The target was ribulose phosphate epimerase from Gemmobacter aquarius, possibly a single domain of it: MMTTLTGGCLCGHIRFTATGTPGHPHSCSCHMCQRHSGAPAMVWVTYPAGAVVWDGPGGAPQLWRSSAQSSRAFCPQCGSTLGAVDDAPTVGLVTGAFDRPNLQALAPVAHSYRSRRPRWWAKLFA

The starting binder was a nanobody (VHH) of 115 residues: EVQLVESGGGLVQTGDSLRLSCAASGSISRINAMAWFRQAPGKQRELVARVLNNGDTGYADFAKVRFTISRDTAKQTVYLQMSSLRPEDTAVYYCAVITNKEQYWGQGTQVTVSS

All structures and binding effects described here were predicted by computation, and none was measured in a laboratory. Residues are numbered sequentially along each chain, not by an antibody scheme.

The site included the target's strand residues Thr17, Thr19, Val53 and Trp54, a helical turn from Ala49 to Ala51, and loop residues such as Met1 and Asp55. Binder Ala33 in CDR1 and Leu52 in CDR2 lay against the turn, while binder Arg50 reached target Thr19. From CDR3, Ile98 and Gln103 met the strand carrying target Val53. The nanobody's framework also took part, with Phe37 and Trp105 against target Val53 and Asp55, Leu47 against Thr17, and Lys64 against Met1.

Each variant was made from the best design so far, called the template, and compared with it. The first had methionine in place of binder Asn100, a CDR3 residue that only grazed target Pro89. Predicted binding was essentially unchanged, and the template kept asparagine. The methionine rested against target Asp87, but a nonpolar side chain probably had little to gain beside a carboxylate.

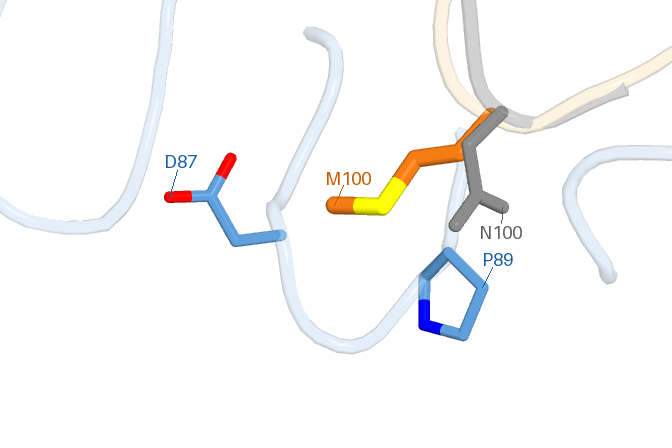
Methionine in place of binder Asn100 is shown with target Asp87 and Pro89, with the old side chain gray, the new one orange and the target residues blue. These views use one predicted model apiece and draw its polar contacts as dashes; the text counts only contacts that most of the models share.

Next came asparagine in place of binder Tyr59, in CDR2, where the ring had made marginal contact with target Met2. Predicted affinity increased, and this variant became the template. The asparagine touched Met2 just as lightly, so the contacts did not explain the gain. A small polar side chain may have been easier to accommodate at this edge than an aromatic ring.

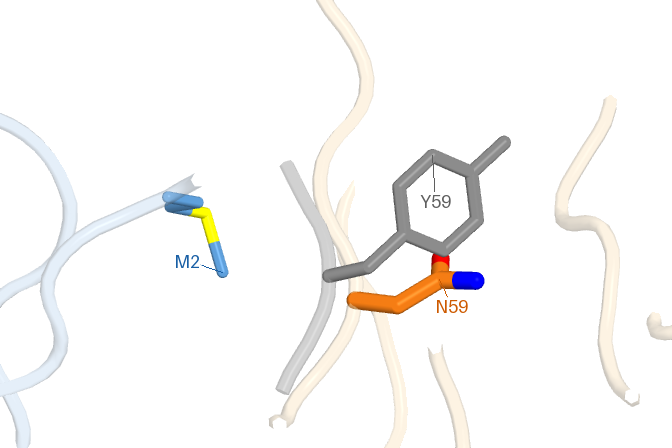
Asparagine in place of binder Tyr59 is shown with target Met2.

In CDR3, tyrosine was tried in place of binder Ile98, which had rested on target Val53. The variant was predicted to bind far worse and was discarded. The nanobody adopted a different pose, in which the tyrosine hydrogen-bonded to the backbone of target Asp55 and lay against Gly56 and Pro57. The ring probably could not fit where the compact isoleucine had met valine, and the new contacts did not make up for the original arrangement.

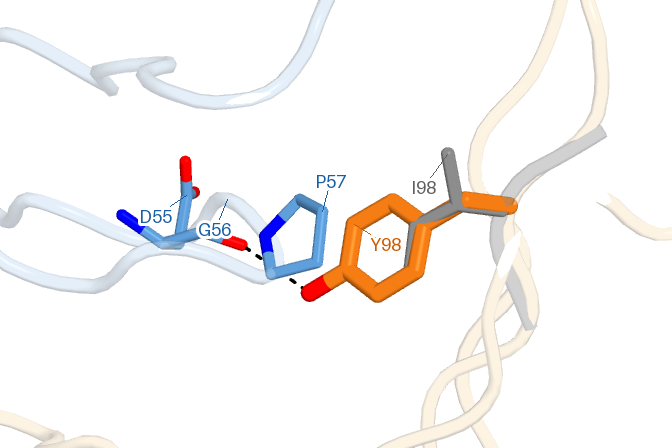
Tyrosine in place of binder Ile98 is shown with target Asp55, Gly56 and Pro57, with the old binder laid onto the new pose.

Another variant had tryptophan in place of binder Gln103. The glutamine had lain against target Val53 and Trp54 and hydrogen-bonded to the backbone of Trp54. A large predicted loss followed, and the template stayed as it was. No reliable binding pose emerged, so there were no new contacts to interpret. A slender amide can pair with the exposed backbone of a strand, and a bulky indole presumably could not reproduce that geometry.

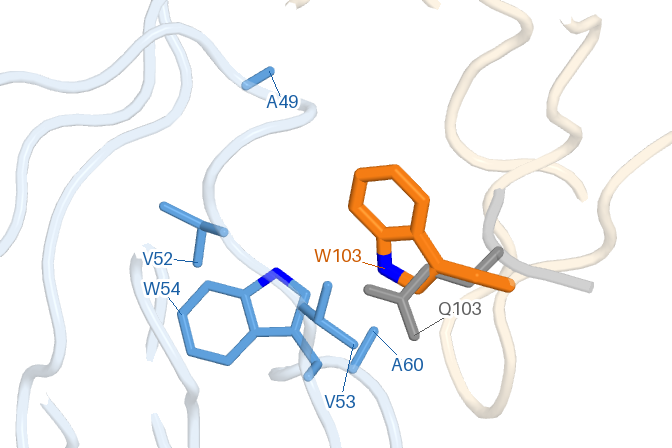
Tryptophan in place of binder Gln103 is shown with target residues including Val52, Val53 and Trp54.

Leucine was then put in place of binder Arg50, a CDR2 residue that contacted target Met2 and Thr19 and hydrogen-bonded to the threonine. Predicted binding was weaker, so arginine was retained. Leucine only brushed target Thr19, Gly50 and Val53. Elsewhere, binder Leu47 gained contact with target Thr4, and binder Leu52 and Asp56 with target Met2. These additions apparently did not compensate for losing the reach and hydrogen bond of arginine.

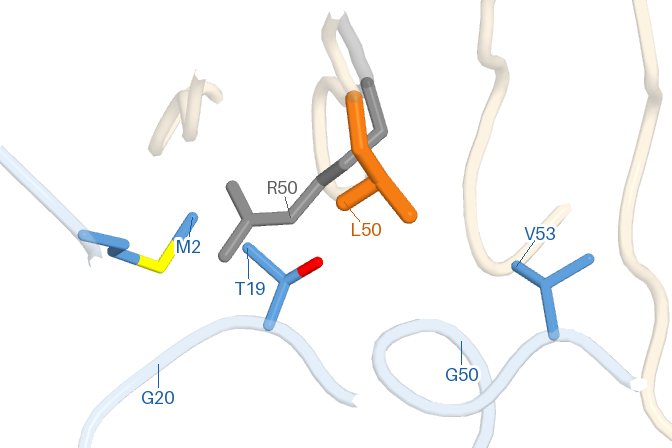
Leucine in place of binder Arg50 is shown with target Met2, Thr19, Gly20, Gly50 and Val53.

Lysine in place of binder Arg50 altered the same contact with target Met2 and Thr19. This variant underperformed badly in silico and was dropped. It could not be placed on the target with confidence. Positive charge alone was evidently insufficient, which suggested that the shape and hydrogen-bonding geometry of the guanidinium group mattered. The contacts did not reveal why lysine fared worse than leucine.

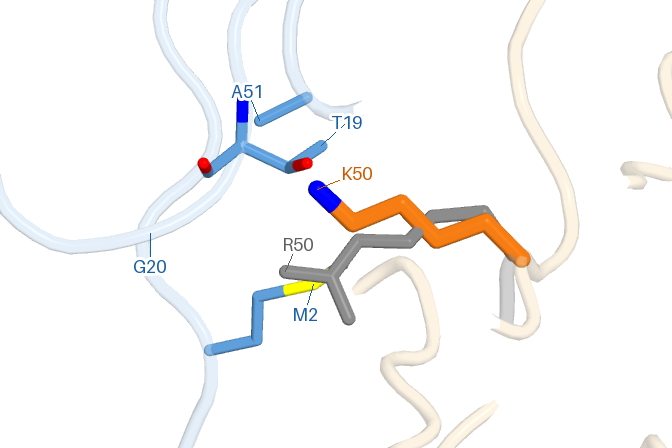
Lysine in place of binder Arg50 is shown with target Met2, Thr19, Gly20 and Ala51, with the variant laid onto the template's pose.

The following variant carried tyrosine in place of binder Leu52, which in the template sat against target Ala51. Predicted affinity decreased sharply, and leucine stayed. The modelled complex was too uncertain to show new contacts. Because the helical turn presented only small residues and backbone, it probably offered no pocket for a long, rigid side chain.

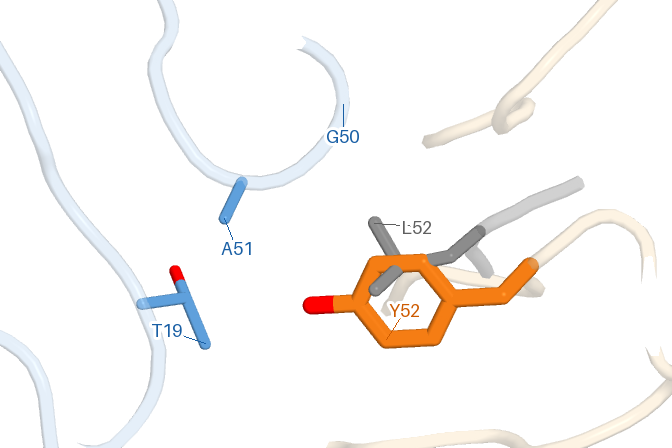
Tyrosine in place of binder Leu52 is shown with target Thr19, Gly50 and Ala51.

Phenylalanine was also tried in place of binder Leu52, the neighbor of target Ala51. Predicted binding was much weaker, and the substitution was not kept. Again no dependable pose was found. Since phenylalanine lacks the hydroxyl of tyrosine, the ring itself was the likelier difficulty in both variants.

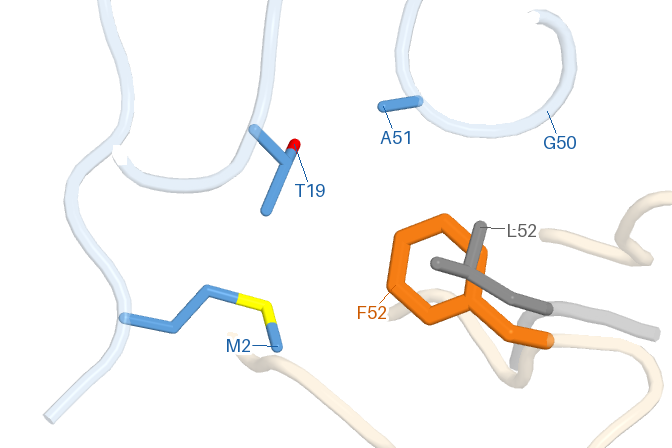
Phenylalanine in place of binder Leu52 is shown with target Met2, Thr19, Gly50 and Ala51.

Further along CDR2, glutamine went in place of binder Gly58, which had scarcely reached target Met2. The result was a large predicted loss, leaving the template unchanged. The variant had no well-defined position on the target, and so faint an original contact could not account for that. Glycine may have been needed for its backbone freedom, or because there was no room for a side chain.

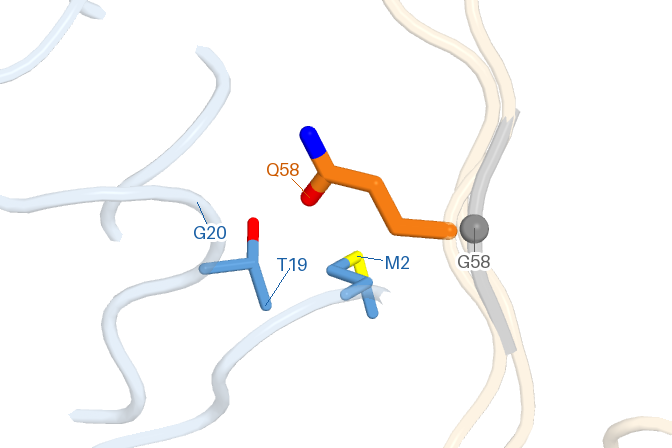
Glutamine in place of binder Gly58 is shown with target Met2, Thr19 and Gly20, with the variant laid onto the template's pose.

Glycine in place of binder Arg50 returned to the position that met target Met2 and hydrogen-bonded to Thr19. This variant was predicted to bind much worse and was set aside. Its pose was unresolved. Removing the side chain presumably gave up both packing and hydrogen bonding, and may also have loosened the local backbone.

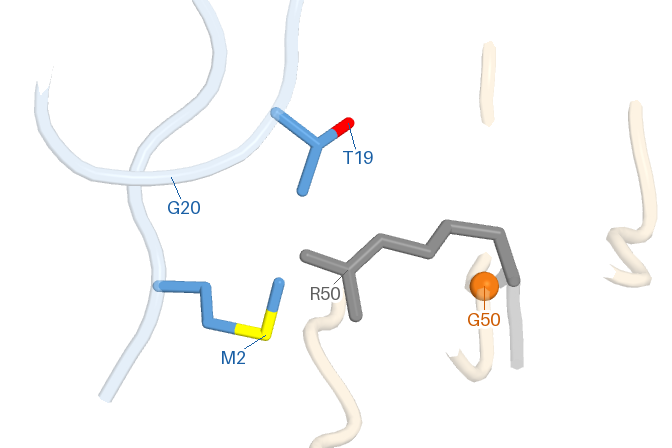
Glycine in place of binder Arg50 is shown with target Met2, Thr19 and Gly20.

Phenylalanine was next put in place of binder Asn59, which lightly touched target Met2. Predicted affinity fell steeply, so asparagine remained. The ring only skimmed target Met2 and Thr4, while binder Asn32 gained contact with target Ala49 and binder Arg50 gained a hydrogen bond to the backbone of target Thr19. These contacts did not explain the loss. Both aromatic residues had now done worse than asparagine here, consistent with a preference for something smaller and more polar.

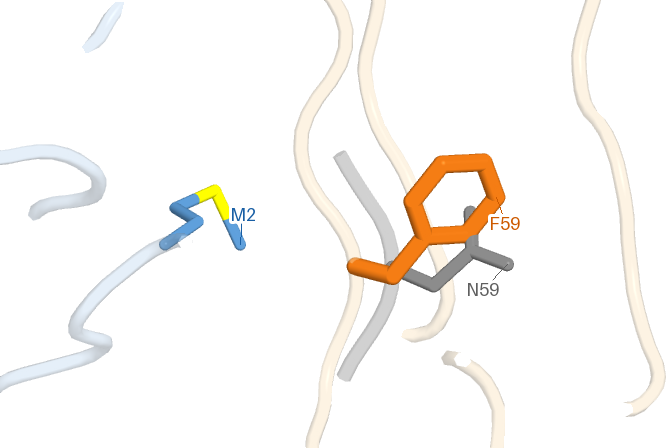
Phenylalanine in place of binder Asn59 is shown with target Met2.

Proline in place of binder Leu52 changed the residue lying against target Ala51. In silico, the variant underperformed the template by a wide margin and was rejected. It yielded no trustworthy pose. Proline is shorter than leucine, restricts the backbone and lacks an amide hydrogen, so it may have distorted CDR2 as well as shortened its reach toward the turn.

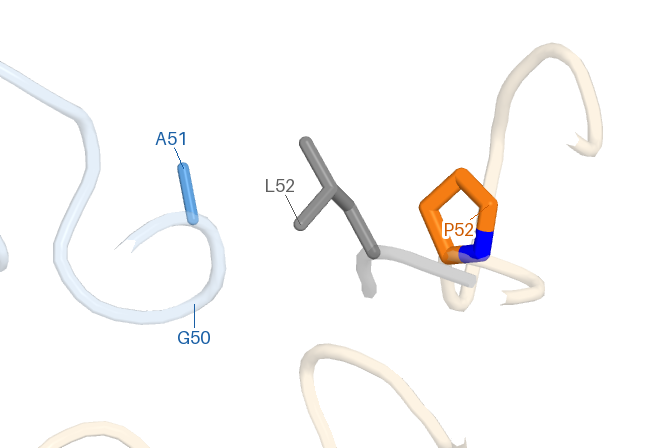
Proline in place of binder Leu52 is shown with target Gly50 and Ala51.

In CDR1, tyrosine was tried in place of binder Asn32, which had made only glancing contact with target Ala49, Gly50 and Pro89. Predicted binding was stronger, and the variant became the template, now carrying both Tyr32 and Asn59. The tyrosine settled against target Ala49 and Pro89. An alanine methyl group and a proline ring offer nonpolar surface, which the larger side chain probably covered better than the short, polar asparagine had.

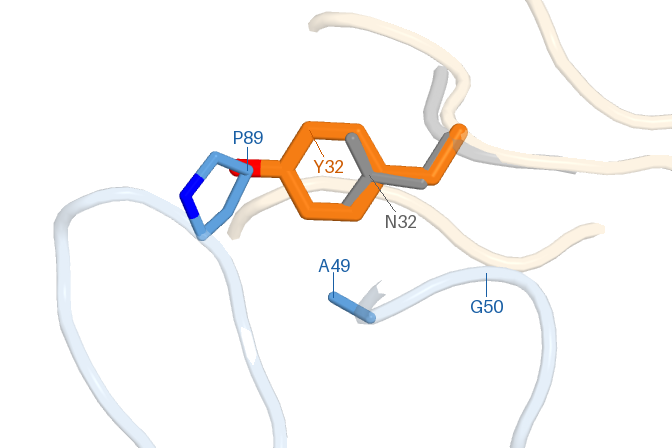
Tyrosine in place of binder Asn32 is shown with target Ala49, Gly50 and Pro89.

On this template, valine went in place of binder Gln103, the residue that contacted target Val53 and Trp54 and hydrogen-bonded to the latter's backbone. The predicted loss was large, and glutamine was kept. No pose could be assigned with confidence. Both a larger and a smaller hydrophobic residue had now fared poorly, pointing to the reach and hydrogen bond of the amide as the likely requirement.

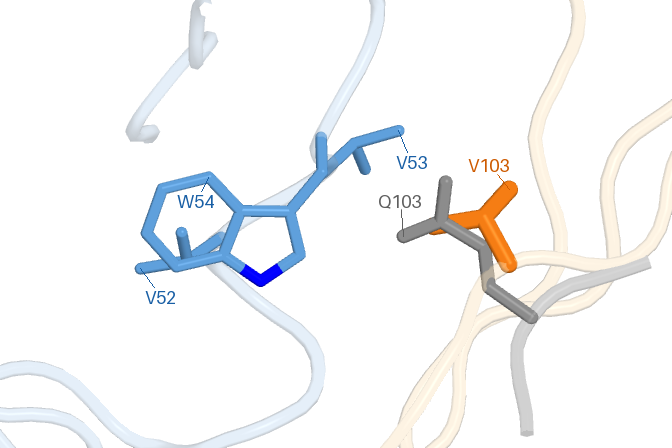
Valine in place of binder Gln103 is shown with target Val52, Val53 and Trp54, with the variant laid onto the template's pose.

Methionine was put in place of binder Tyr32, whose ring lay against target Ala49 and Pro89. Predicted affinity stayed about level, and the template kept tyrosine. Methionine maintained the packing with Pro89 but not with Ala49, and binder Gln103 lost its packing against target Val53. The similar outcomes suggested that nonpolar contact with Pro89 mattered more than an aromatic ring as such.

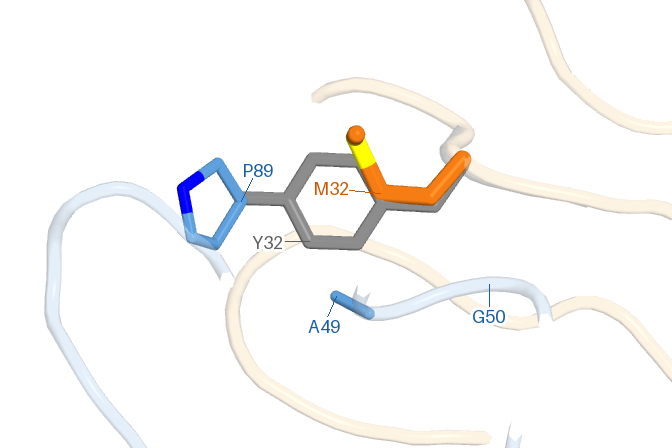
Methionine in place of binder Tyr32 is shown with target Ala49, Gly50 and Pro89.

The best design overall had tyrosine in place of Asn32 and asparagine in place of Tyr59. It was predicted to bind far better than the starting nanobody, and its interface was modelled with confidence.

Its sequence was: EVQLVESGGGLVQTGDSLRLSCAASGSISRIYAMAWFRQAPGKQRELVARVLNNGDTGNADFAKVRFTISRDTAKQTVYLQMSSLRPEDTAVYYCAVITNKEQYWGQGTQVTVSS

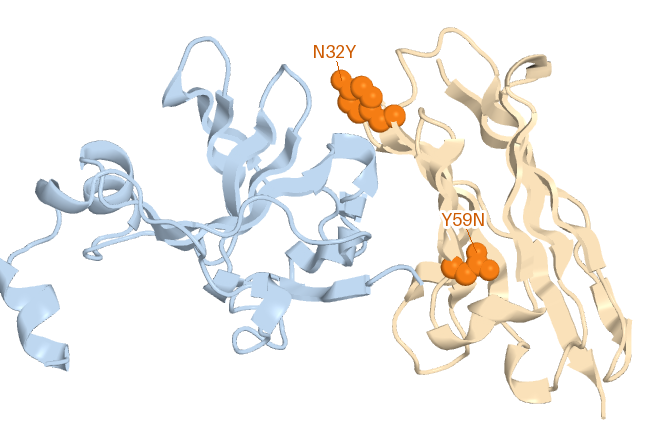
The whole final complex is shown with the target pale blue, the binder pale orange and the side chains that differ from the start as orange spheres.

Taken together, the predictions favored a binder that kept its central fit and changed at the margins. The center relied on binder Arg50 hydrogen-bonding to target Thr19, binder Gln103 hydrogen-bonding to the backbone of target Trp54, and the binder's aliphatic Leu52 and Ile98 meeting the helical turn and target Val53, respectively. Binder Ala33, Phe37, Leu47 and Trp105 completed the interface, although they were never varied. At the margins, the predictions favored a sizeable side chain with nonpolar surface at binder position 32, against target Pro89, and the small, polar asparagine at position 59, while methionine at position 100 added nothing. They disfavored aromatic rings at binder positions 52, 59, 98 and 103, proline at 52, glutamine in place of Gly58, and every tested replacement for Arg50 or Gln103.